The target is a DinB-like domain-containing protein.

Target sequence: MILTSIGSYPDAMDQQARSLHGPWRLNPQSWSVTEYVCHVSDSLRTWAERMIGVVVTGTTDVDSFSPDELATARRYGASTLTGALWGLRKASQEWVEAFSSVRDPHSILIHRVRGPQSILEIARGNEHDALHHLWDLSRIQETCVTTD

Starting minibinder sequence: MMEKMEINGVTVYIWEQDGLYYLDLEYVYDGKFYSQMVDTDEDDLEKAKELAKEAVDAFIKYIDKDPEKFSNHGELMTLKELKKMAEK

Modelled complex:
Amino acid sequence: MILTSIGSYPDAMDQQARSLHGPWRLNPQSWSVTEYVCHVSDSLRTWAERMIGVVVTGTTDVDSFSPDELATARRYGASTLTGALWGLRKASQEWVEAFSSVRDPHSILIHRVRGPQSILEIARGNEHDALHHLWDLSRIQETCVTTD
Amino acid sequence: MMEKMEINGVTVYIWEQDGLYYLDLEYVYDGKFYSQMVDTDEDDLEKAKELAKEAVDAFIKYIDKDPEKFSNHGELMTLKELKKMAEK
């Protein structure tokens, strides 16, 4: 269930991160552990606000942004892992509250790049993004922790 | 993550989530790492796999269109959207 998955995600990410260091990354061009956590936090928070926008104002058009440009602009690389994980818990709570407030999950948002999507389709995409990045941490663990 | 394919130098990770399939693409080109998650909207594994070449072709074409502006961590798109972004 999407609500349970996203609601429990901060605990799963915290558990995965326990054996990792924030600056570790799979390769020089990809995000670090901390940056992935910041990214998921911002993704969940952004979509929570977009969903609330529908509920409060009826606004259905949402802008697109570059995740890498946002990561730079918000200085994810300067964050601490502990701070990023704390922020993820808040973002997850905001997302669950926002999604739970939507009366009709088949309501449509118009994303500038993706086009029309229902809130339910958006929520599935948010879940996939979160799960993929949990897997990214596991790949970092396999690469950086393994002695052989 | 269920399966892994290689097409034209692109690694394709096939994911199943809530009965739907995703193609999560990774590509190293000219010393840069590119990634893109693609929502196939398919509920059948073999149909989703049949879309892999099409997704890879669009992904490479999208990167070639504006490689300096392309995000190293592309946001989730449908296959239709990715193809649209790849066209001039």

None of these binders was made or assayed, so every structure and binding effect described here is a prediction.

## Mutant 1: two strand and two loop positions

The first mutant changed the binder's Tyr13 to His, Asp24 to Asn, Glu75 to Asp and Leu76 to Met. On the binder's strands, Tyr13 had rested on target Trp135, and Asp24 had hydrogen-bonded to target His128 and His132. In a binder loop, Glu75 had only grazed the target, while Leu76 lay against target Arg114 and Gly125.

Predicted binding was greatly reduced. No reliable binding arrangement emerged, so contacts could not explain the loss, and the starting design remained the baseline.

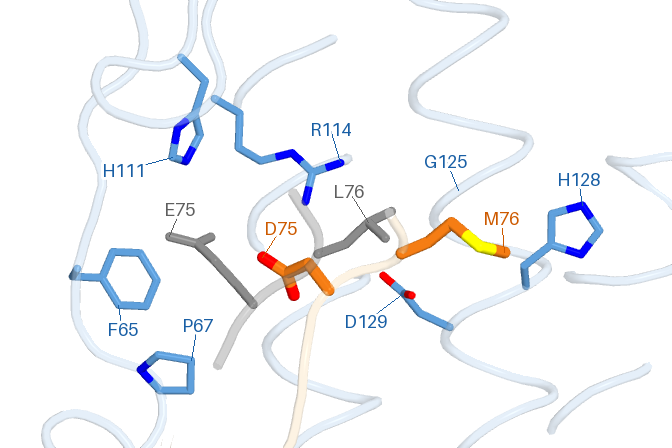
Glu75 to Asp and Leu76 to Met near target Pro67, Arg114 and Gly125, with old side chains in gray, new ones in orange and target residues in blue. These views use one predicted model apiece and draw its polar contacts as dashes; a bond that most other predictions lack is treated as absent in the text.

## Mutant 2: adding positive charges

Here the replacements were Met1 to Phe, Tyr22 to Lys, Phe33 to Arg and Glu75 to Ala. The terminal Met1 had touched target Trp135, while the strand residues Tyr22 and Phe33 had met target His128 and the Gln29–Ser30 loop, respectively.

This was a much poorer predicted binder, with no dependable placement on the target. Trading two aromatic rings for flexible, charged chains may have cost packing surface.

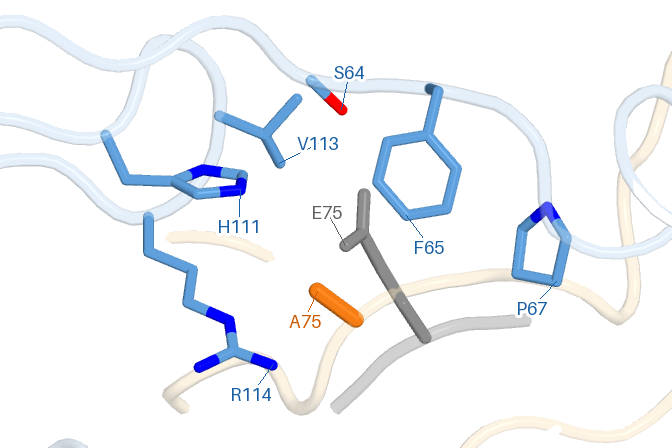
Glu75 to Ala, overlaid on the baseline pose, near target Pro67 and Arg114.

## Mutant 3: positions facing Asp68

This mutant combined Phe33 to Leu, Ser71 to Asn, Asn72 to Lys and Leu76 to Phe. The loop residues Ser71 and Asn72 had both hydrogen-bonded to target Asp68, the latter through its backbone.

Predicted binding was reduced. Leu33 lost the packing against target Gln29 and Ser30, and Asn71 bonded to target Ser66 instead of Asp68. Lys72 and Phe76 kept their backbone bonds, with Phe76 lying on target Gly125 and His128. A looser hold at positions 33 and 71 may have contributed.

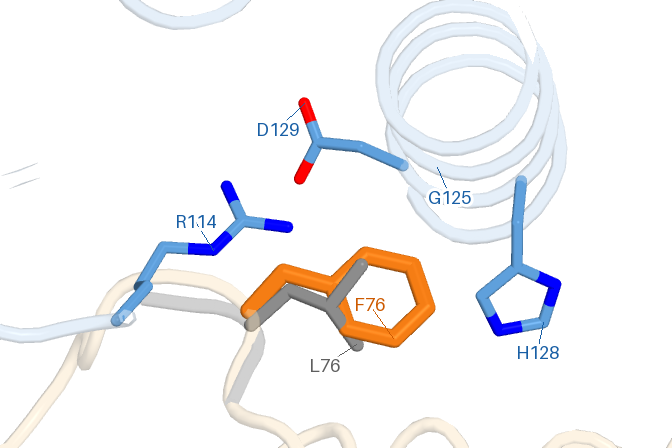
Leu76 to Phe beside target Arg114, Gly125 and His128.

## Mutant 4: around the fourth strand

Next came Gly31 to Ala, Phe33 to Tyr, Met37 to Ile and Glu75 to Lys. Gly31, in a loop, had scarcely reached target Gln29, whereas Met37 had stretched from the fourth strand across target His128, Asp129 and His132.

The set was predicted to be highly damaging and gave no trustworthy complex. Branched isoleucine may lack methionine's reach, though nothing isolated that replacement.

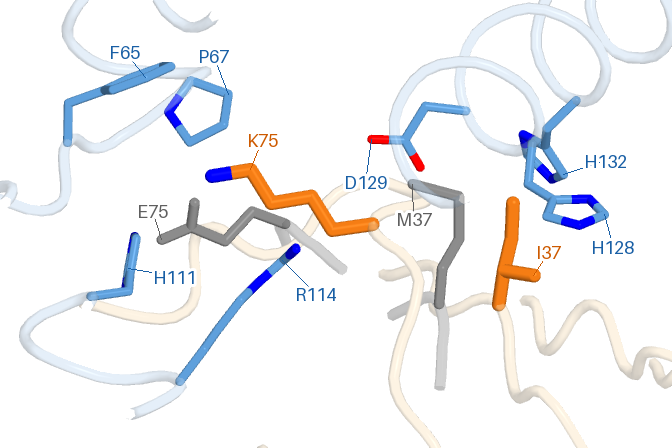
Glu75 to Lys and Met37 to Ile, with target Arg114, His128, Asp129 and His132.

## Mutant 5: along the third strand

Three strand replacements, Leu20 to Asn, Tyr22 to Phe and Glu26 to Ser, accompanied Glu75 to Leu. Leu20 had leaned on target Arg124, and Glu26 had formed a salt bridge with target Arg139 while sitting near the like-charged Asp136.

Predicted binding fell sharply. The binder's position was too uncertain to show why, although serine could not have kept that salt bridge.

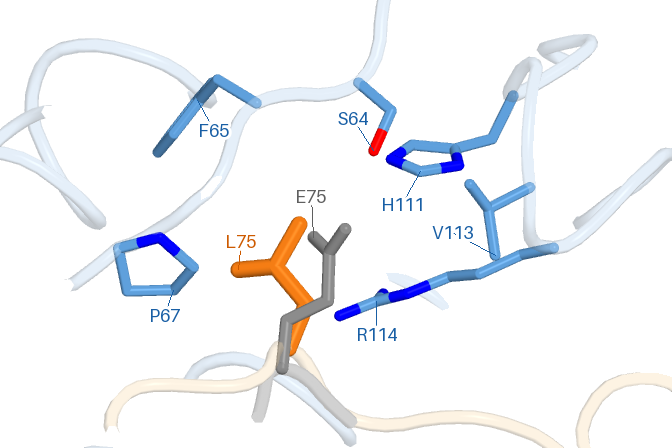
Glu75 to Leu, superimposed on the baseline pose, near target Pro67 and Arg114.

## Mutant 6: smaller side chains

The replacements were Trp15 to Ser, Tyr22 to Phe, Ser71 to Gly and His73 to Val. From the second strand, Trp15 had covered target His128, Leu131, His132 and Trp135. The loop residue His73 had hydrogen-bonded to target Asp68 and the backbone of Trp31.

The result was a far poorer predicted binder. Ser15 and Gly71 hardly reached the target, and Val73 touched target Trp31, His39 and His133 without hydrogen bonds. Phe22 still met target His128, so the missing tryptophan surface and loop bonds were the likelier causes.

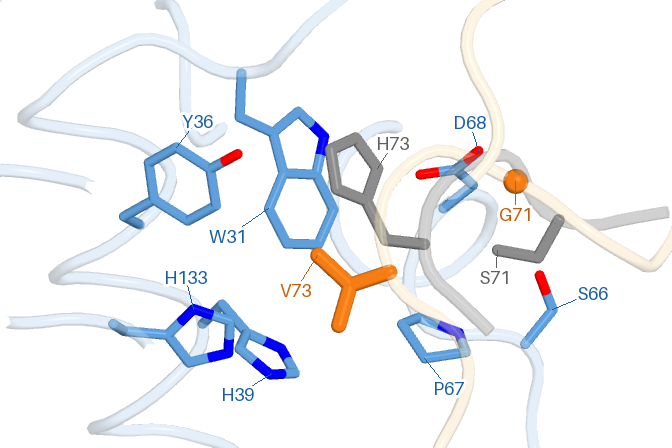
His73 to Val and Ser71 to Gly near target Trp31, His39 and Asp68.

## Mutant 7: glutamines and aromatics

This mutant carried Tyr13 to Gln, Asp18 to Tyr, Gly31 to Gln and Leu76 to Phe. Tyr13 had contacted target Trp135, and the loop residue Asp18 had sat near another acid, target Glu127.

Predicted binding was strongly reduced. Any relief of charge repulsion was apparently outweighed, but without a convincing complex the cause stayed unclear.

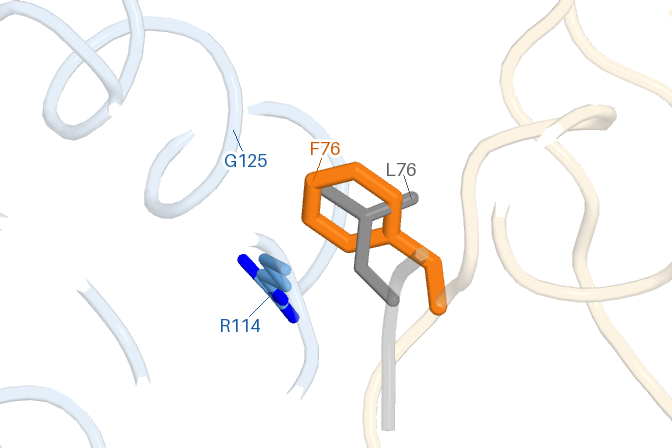
Leu76 to Phe next to target Arg114 and Gly125.

## Mutant 8: one ring and three loop positions

Again from the starting design, the replacements were Tyr22 to Phe, Asn72 to Lys, Leu76 to Val and Thr78 to Ile. The first three positions had touched target His128, Asp68 and Arg114–Gly125, respectively, while Thr78 had no steady partner.

This was a better predicted binder, and it became the baseline. Ile78 settled against target Gln117 and Glu121, Phe22 added target Arg124, Lys72 packed against Asp68, and Val76 met Gly125 and His128. The binder's Asp39 and Asp41 also gained salt bridges to target Arg124.

Nonpolar groups can pack along the carbon stems of polar side chains, which may explain the gain. Phe22 and Lys72 had both appeared in poorer mutants, so neither guaranteed improvement.

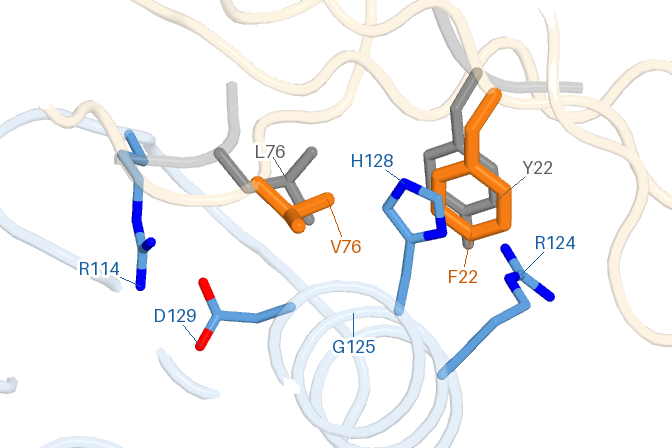
Leu76 to Val and Tyr22 to Phe, with target Arg114, Arg124, Gly125 and His128.

## Mutant 9: three methionines and a glutamine

The new baseline received Met2 to Pro, Gln17 to Thr, Met77 to Ile and Met85 to Leu. Met2 had lacked a stable contact, and Gln17, on the second strand, had hydrogen-bonded to target Glu127, His128 and the Arg124 backbone. The loop's Met77 had touched target Arg114, and Met85, in the second helix, target Val113.

Predicted binding improved, and all four replacements entered the baseline. Pro2 took over target Trp135 from the binder's Met1, Thr17 kept the His128 bond, and Ile77 and Leu85 retained their partners. Binder Asp18 now packed against target Ile2 and Arg124, while binder Asp39 and Asp41 lost their salt bridges. The contacts alone did not explain the gain, but less flexible residues may have been easier to fix in place.

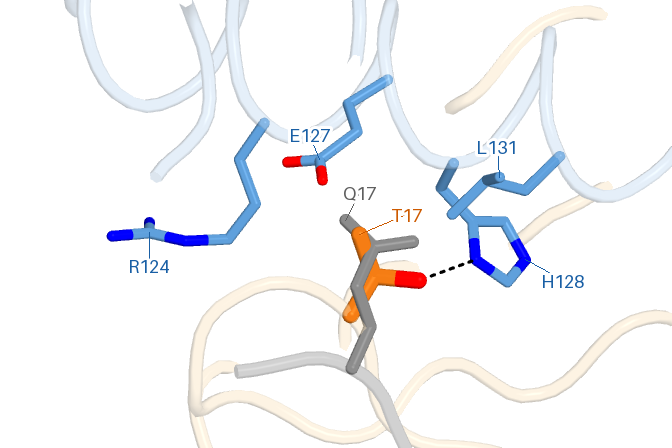
Gln17 to Thr beside target Arg124, Glu127, His128 and Leu131.

## Mutant 10: position 22 and the loop

This mutant made the changes Phe22 to Gly, Ser71 to Val, Glu75 to Tyr and Val76 to Gln. Phe22 had spanned target Arg124 and His128. By now, Glu75 had acquired a hydrogen bond to target Ser43 and a salt bridge to Arg114.

The combination was predicted to be severely damaging. The binder shifted, Gly22 and Val71 made little contact, and Tyr75 merely rested on target Arg114. Gln76 left target Gly125 and bonded to His111. Losing both the ring and the polar anchors probably unseated the interface.

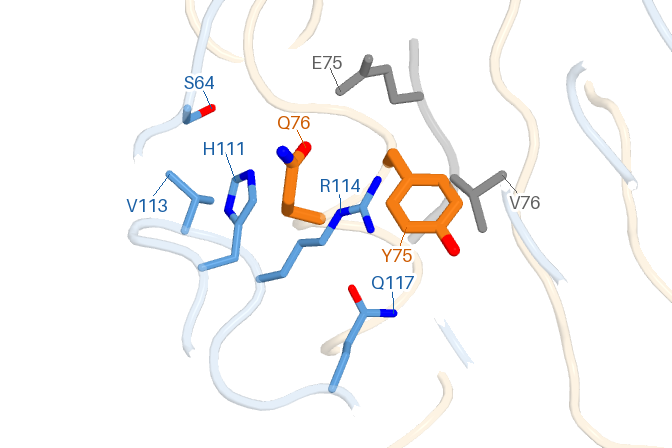
Val76 to Gln and Glu75 to Tyr near target His111, Val113 and Arg114, with the old binder overlaid on the new pose.

## Mutant 11: from loop to helix

Ser71 to Lys, Val76 to Gln, Ile78 to Arg and Glu81 to Phe came together. Ile78 had lain against target Gln117 and Glu121, and the helical Glu81 against target Pro116.

Predicted binding dropped steeply. Lys71 exchanged target Asp68 for a salt bridge with Glu69, Gln76 lacked valine's backbone bond to target Arg114, and Arg78 bonded to the target Pro116 backbone but left Glu121. Phe81 spread over target Arg114 to Pro116, yet the new contacts apparently could not replace the old.

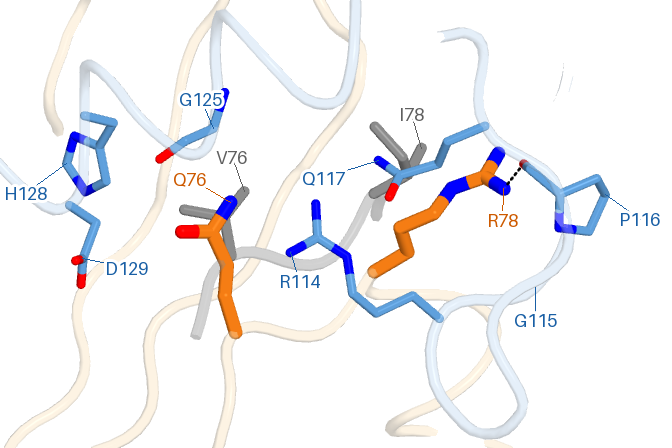
Val76 to Gln and Ile78 to Arg near target Arg114, Pro116, Gln117 and Gly125.

## Mutant 12: long polar side chains

The replacements were Thr17 to Gln, Asp18 to Glu, Met37 to Gln and Ile77 to Lys. Asp18 had formed a salt bridge with target Arg124, and Ile77 had packed against target Arg114.

This was a much poorer predicted binder. Gln17 recovered its original hydrogen bonds and Gln37 bonded to target Asp129, but Glu18 lost the salt bridge while staying near target Glu127. Lys77 lost steady contact, perhaps repelled by Arg114. The added hydrogen bonds seemingly did not compensate.

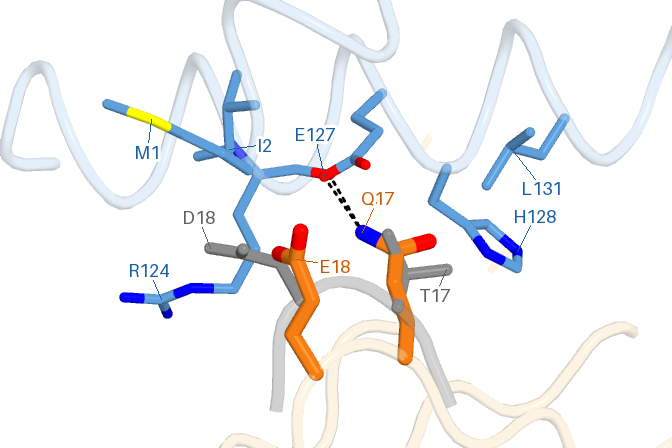
Thr17 to Gln and Asp18 to Glu beside target Ile2, Arg124, Glu127 and His128.

## Mutant 13: two neighboring pairs

Thr17 to Ala and Asp18 to Ser were paired with Ser71 to Asn and Lys72 to Gln. The first pair had engaged target Arg124, Glu127 and His128, and the second target Pro67 and Asp68.

Predicted binding was reduced. Ala17 could not hydrogen-bond to target His128, Ser18 traded Arg124 for a bond to Glu127, and Asn71 again turned to Ser66. Gln72 kept only its backbone bond. Several small losses may have added up.

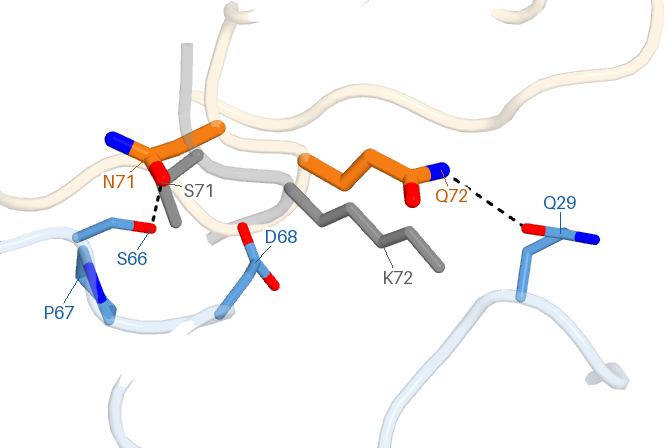
Ser71 to Asn and Lys72 to Gln near target Ser66, Pro67 and Asp68.

## Mutant 14: larger side chains

This mutant introduced Thr17 to Gln, Asp18 to Phe, His73 to Tyr and Val76 to Leu. His73 had linked target Trp31 and Asp68, and Val76 had sat on target Gly125.

The replacements were predicted to be very damaging. Gln17 still bonded to target His128, and Phe18 lay on Arg124 and Glu127, but the binder moved. Tyr73 had no lasting partner, and Leu76 ended up at target Val113. The extra bulk may not have fitted the baseline arrangement.

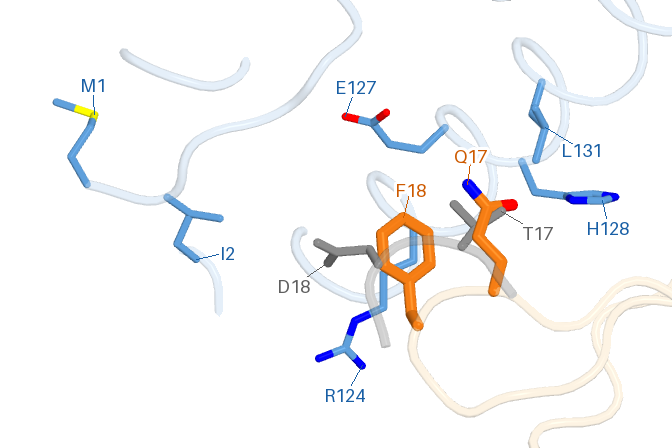
Thr17 to Gln and Asp18 to Phe, with target Arg124, Glu127, His128 and Leu131.

## Mutant 15: strands and helix

Tyr13 to Phe and Phe22 to Leu altered the strands, while Glu81 to Gly and Leu85 to Phe altered the helix, where the old residues had touched target Pro116 and Val113.

Predicted binding was greatly reduced. Phe13 stayed on target Trp135, but Leu22 no longer reached Arg124, and both helix positions lost contact. Glycine may have loosened the helix, and binder Thr17 also lost its bond to target His128.

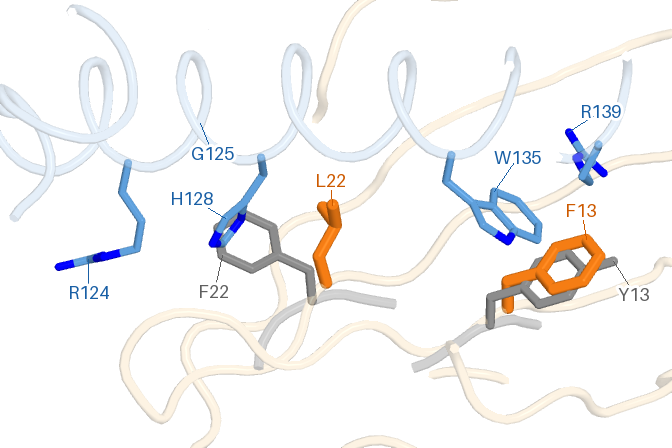
Phe22 to Leu and Tyr13 to Phe near target Arg124, His128 and Trp135.

## Mutant 16: positions facing Trp135

Here Pro2 to Ala and Trp15 to Glu joined Lys72 to Gln and Glu81 to Thr. Pro2 and Trp15 had both pressed against target Trp135.

The mutant was a poorer predicted binder. Neither position now reached Trp135, Gln72 kept just its backbone bond, and Thr81 moved to target Arg114. Glu15 touched target His128 and hydrogen-bonded to His132, perhaps partly offsetting the lost aromatic surface.

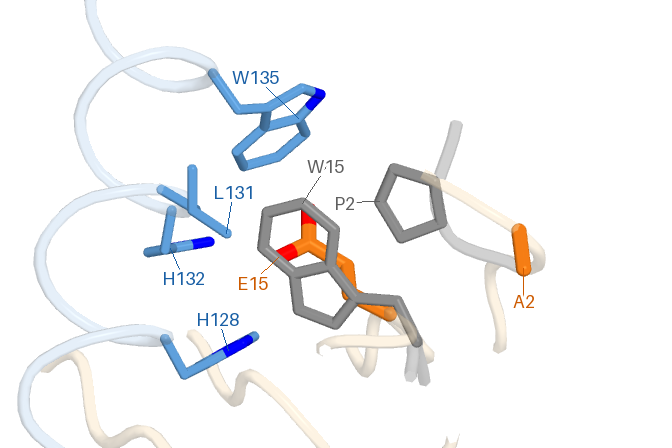
Trp15 to Glu and Pro2 to Ala beside target His128, Leu131, His132 and Trp135.

## Mutant 17: a charge reversal

The replacements were Tyr13 to His, Phe22 to Leu, Glu75 to Arg and Ile77 to Met. The two rings had touched target Trp135, Arg124 and His128, and both loop residues target Arg114.

Predicted binding was far poorer, and no reliable complex was found. An arginine in place of Arg114's acidic partner could have caused repulsion, but there were no contacts to confirm it.

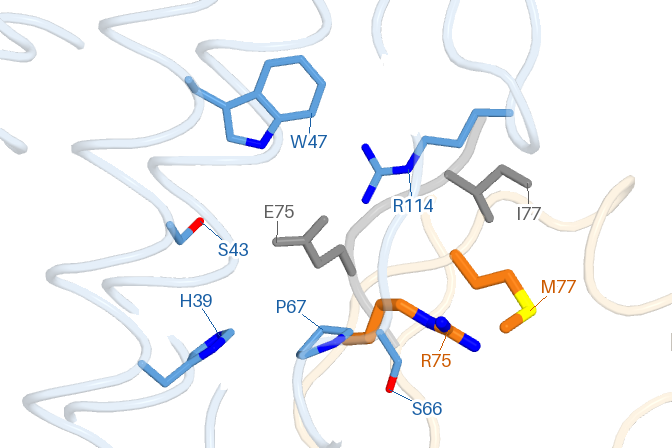
Glu75 to Arg and Ile77 to Met near target Ser43, Pro67 and Arg114.

## Mutant 18: moving the loop's acids

This mutant combined Leu20 to Trp, Ser71 to Glu, Glu75 to Gln and Ile78 to Glu. Their target partners had included Arg124, Asp68, Arg114 and Glu121, respectively.

The set was predicted to be damaging. Trp20 stayed on target Arg124, Gln75 bonded to Ser43 and Trp47, and Glu71 took over the Arg114 salt bridge while leaving Asp68. Glu78 replaced packing with a like charge near target Glu121, a plausible penalty.

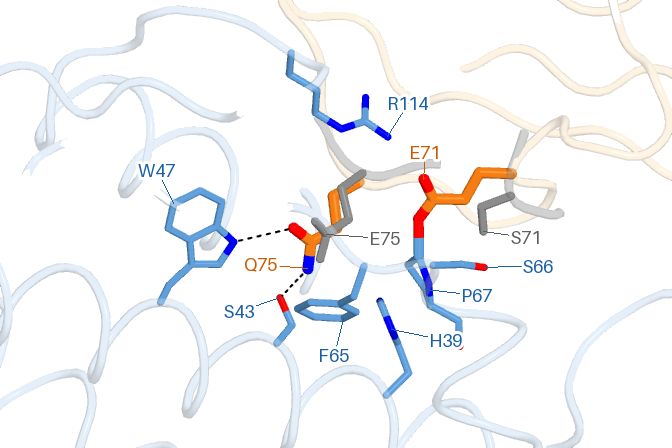
Glu75 to Gln and Ser71 to Glu, with target Ser43, Trp47, Pro67 and Arg114.

## What the predictions favor

Mutant 9 was the best design and a far better predicted binder than the start. It carried Met2 to Pro, Gln17 to Thr, Tyr22 to Phe, Asn72 to Lys, Leu76 to Val, Met77 to Ile, Thr78 to Ile and Met85 to Leu.

Final sequence: MPEKMEINGVTVYIWETDGLYFLDLEYVYDGKFYSQMVDTDEDDLEKAKELAKEAVDAFIKYIDKDPEKFSKHGEVIILKELKKLAEK

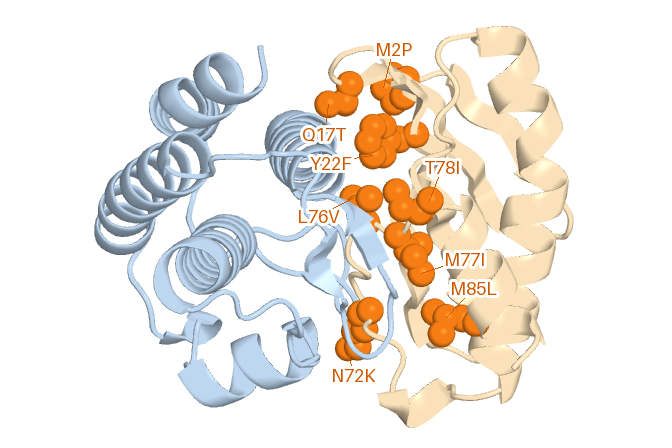
The final complex, with the target in pale blue, the binder in pale orange and side chains that differ from the start as orange spheres.

Because replacements always came in groups, preferences at single positions are inferences. Along the target helix from Arg124 to Trp135, the predictions favored broad aromatic and nonpolar cover from binder Pro2, Tyr13, Trp15, Leu20, Phe22 and Met37. Short polar side chains, binder Thr17 and Asp24, hydrogen-bonded to the target's histidines, while the acids Asp18 and Glu26 paired with target Arg124 and Arg139.

In the binder's loop, the predictions favored Ser71, Lys72 and His73 around target Asp68, and Glu75 between target Ser43 and Arg114. Branched nonpolar residues at binder positions 76, 77, 78 and 85 covered the target's surface from Val113 to Gly125. The combinations to avoid were those that removed the rings at binder positions 15 or 22, broke the Ser71 bond to target Asp68, replaced Asp18 or Glu75, or put long polar or charged side chains at positions 76 to 78.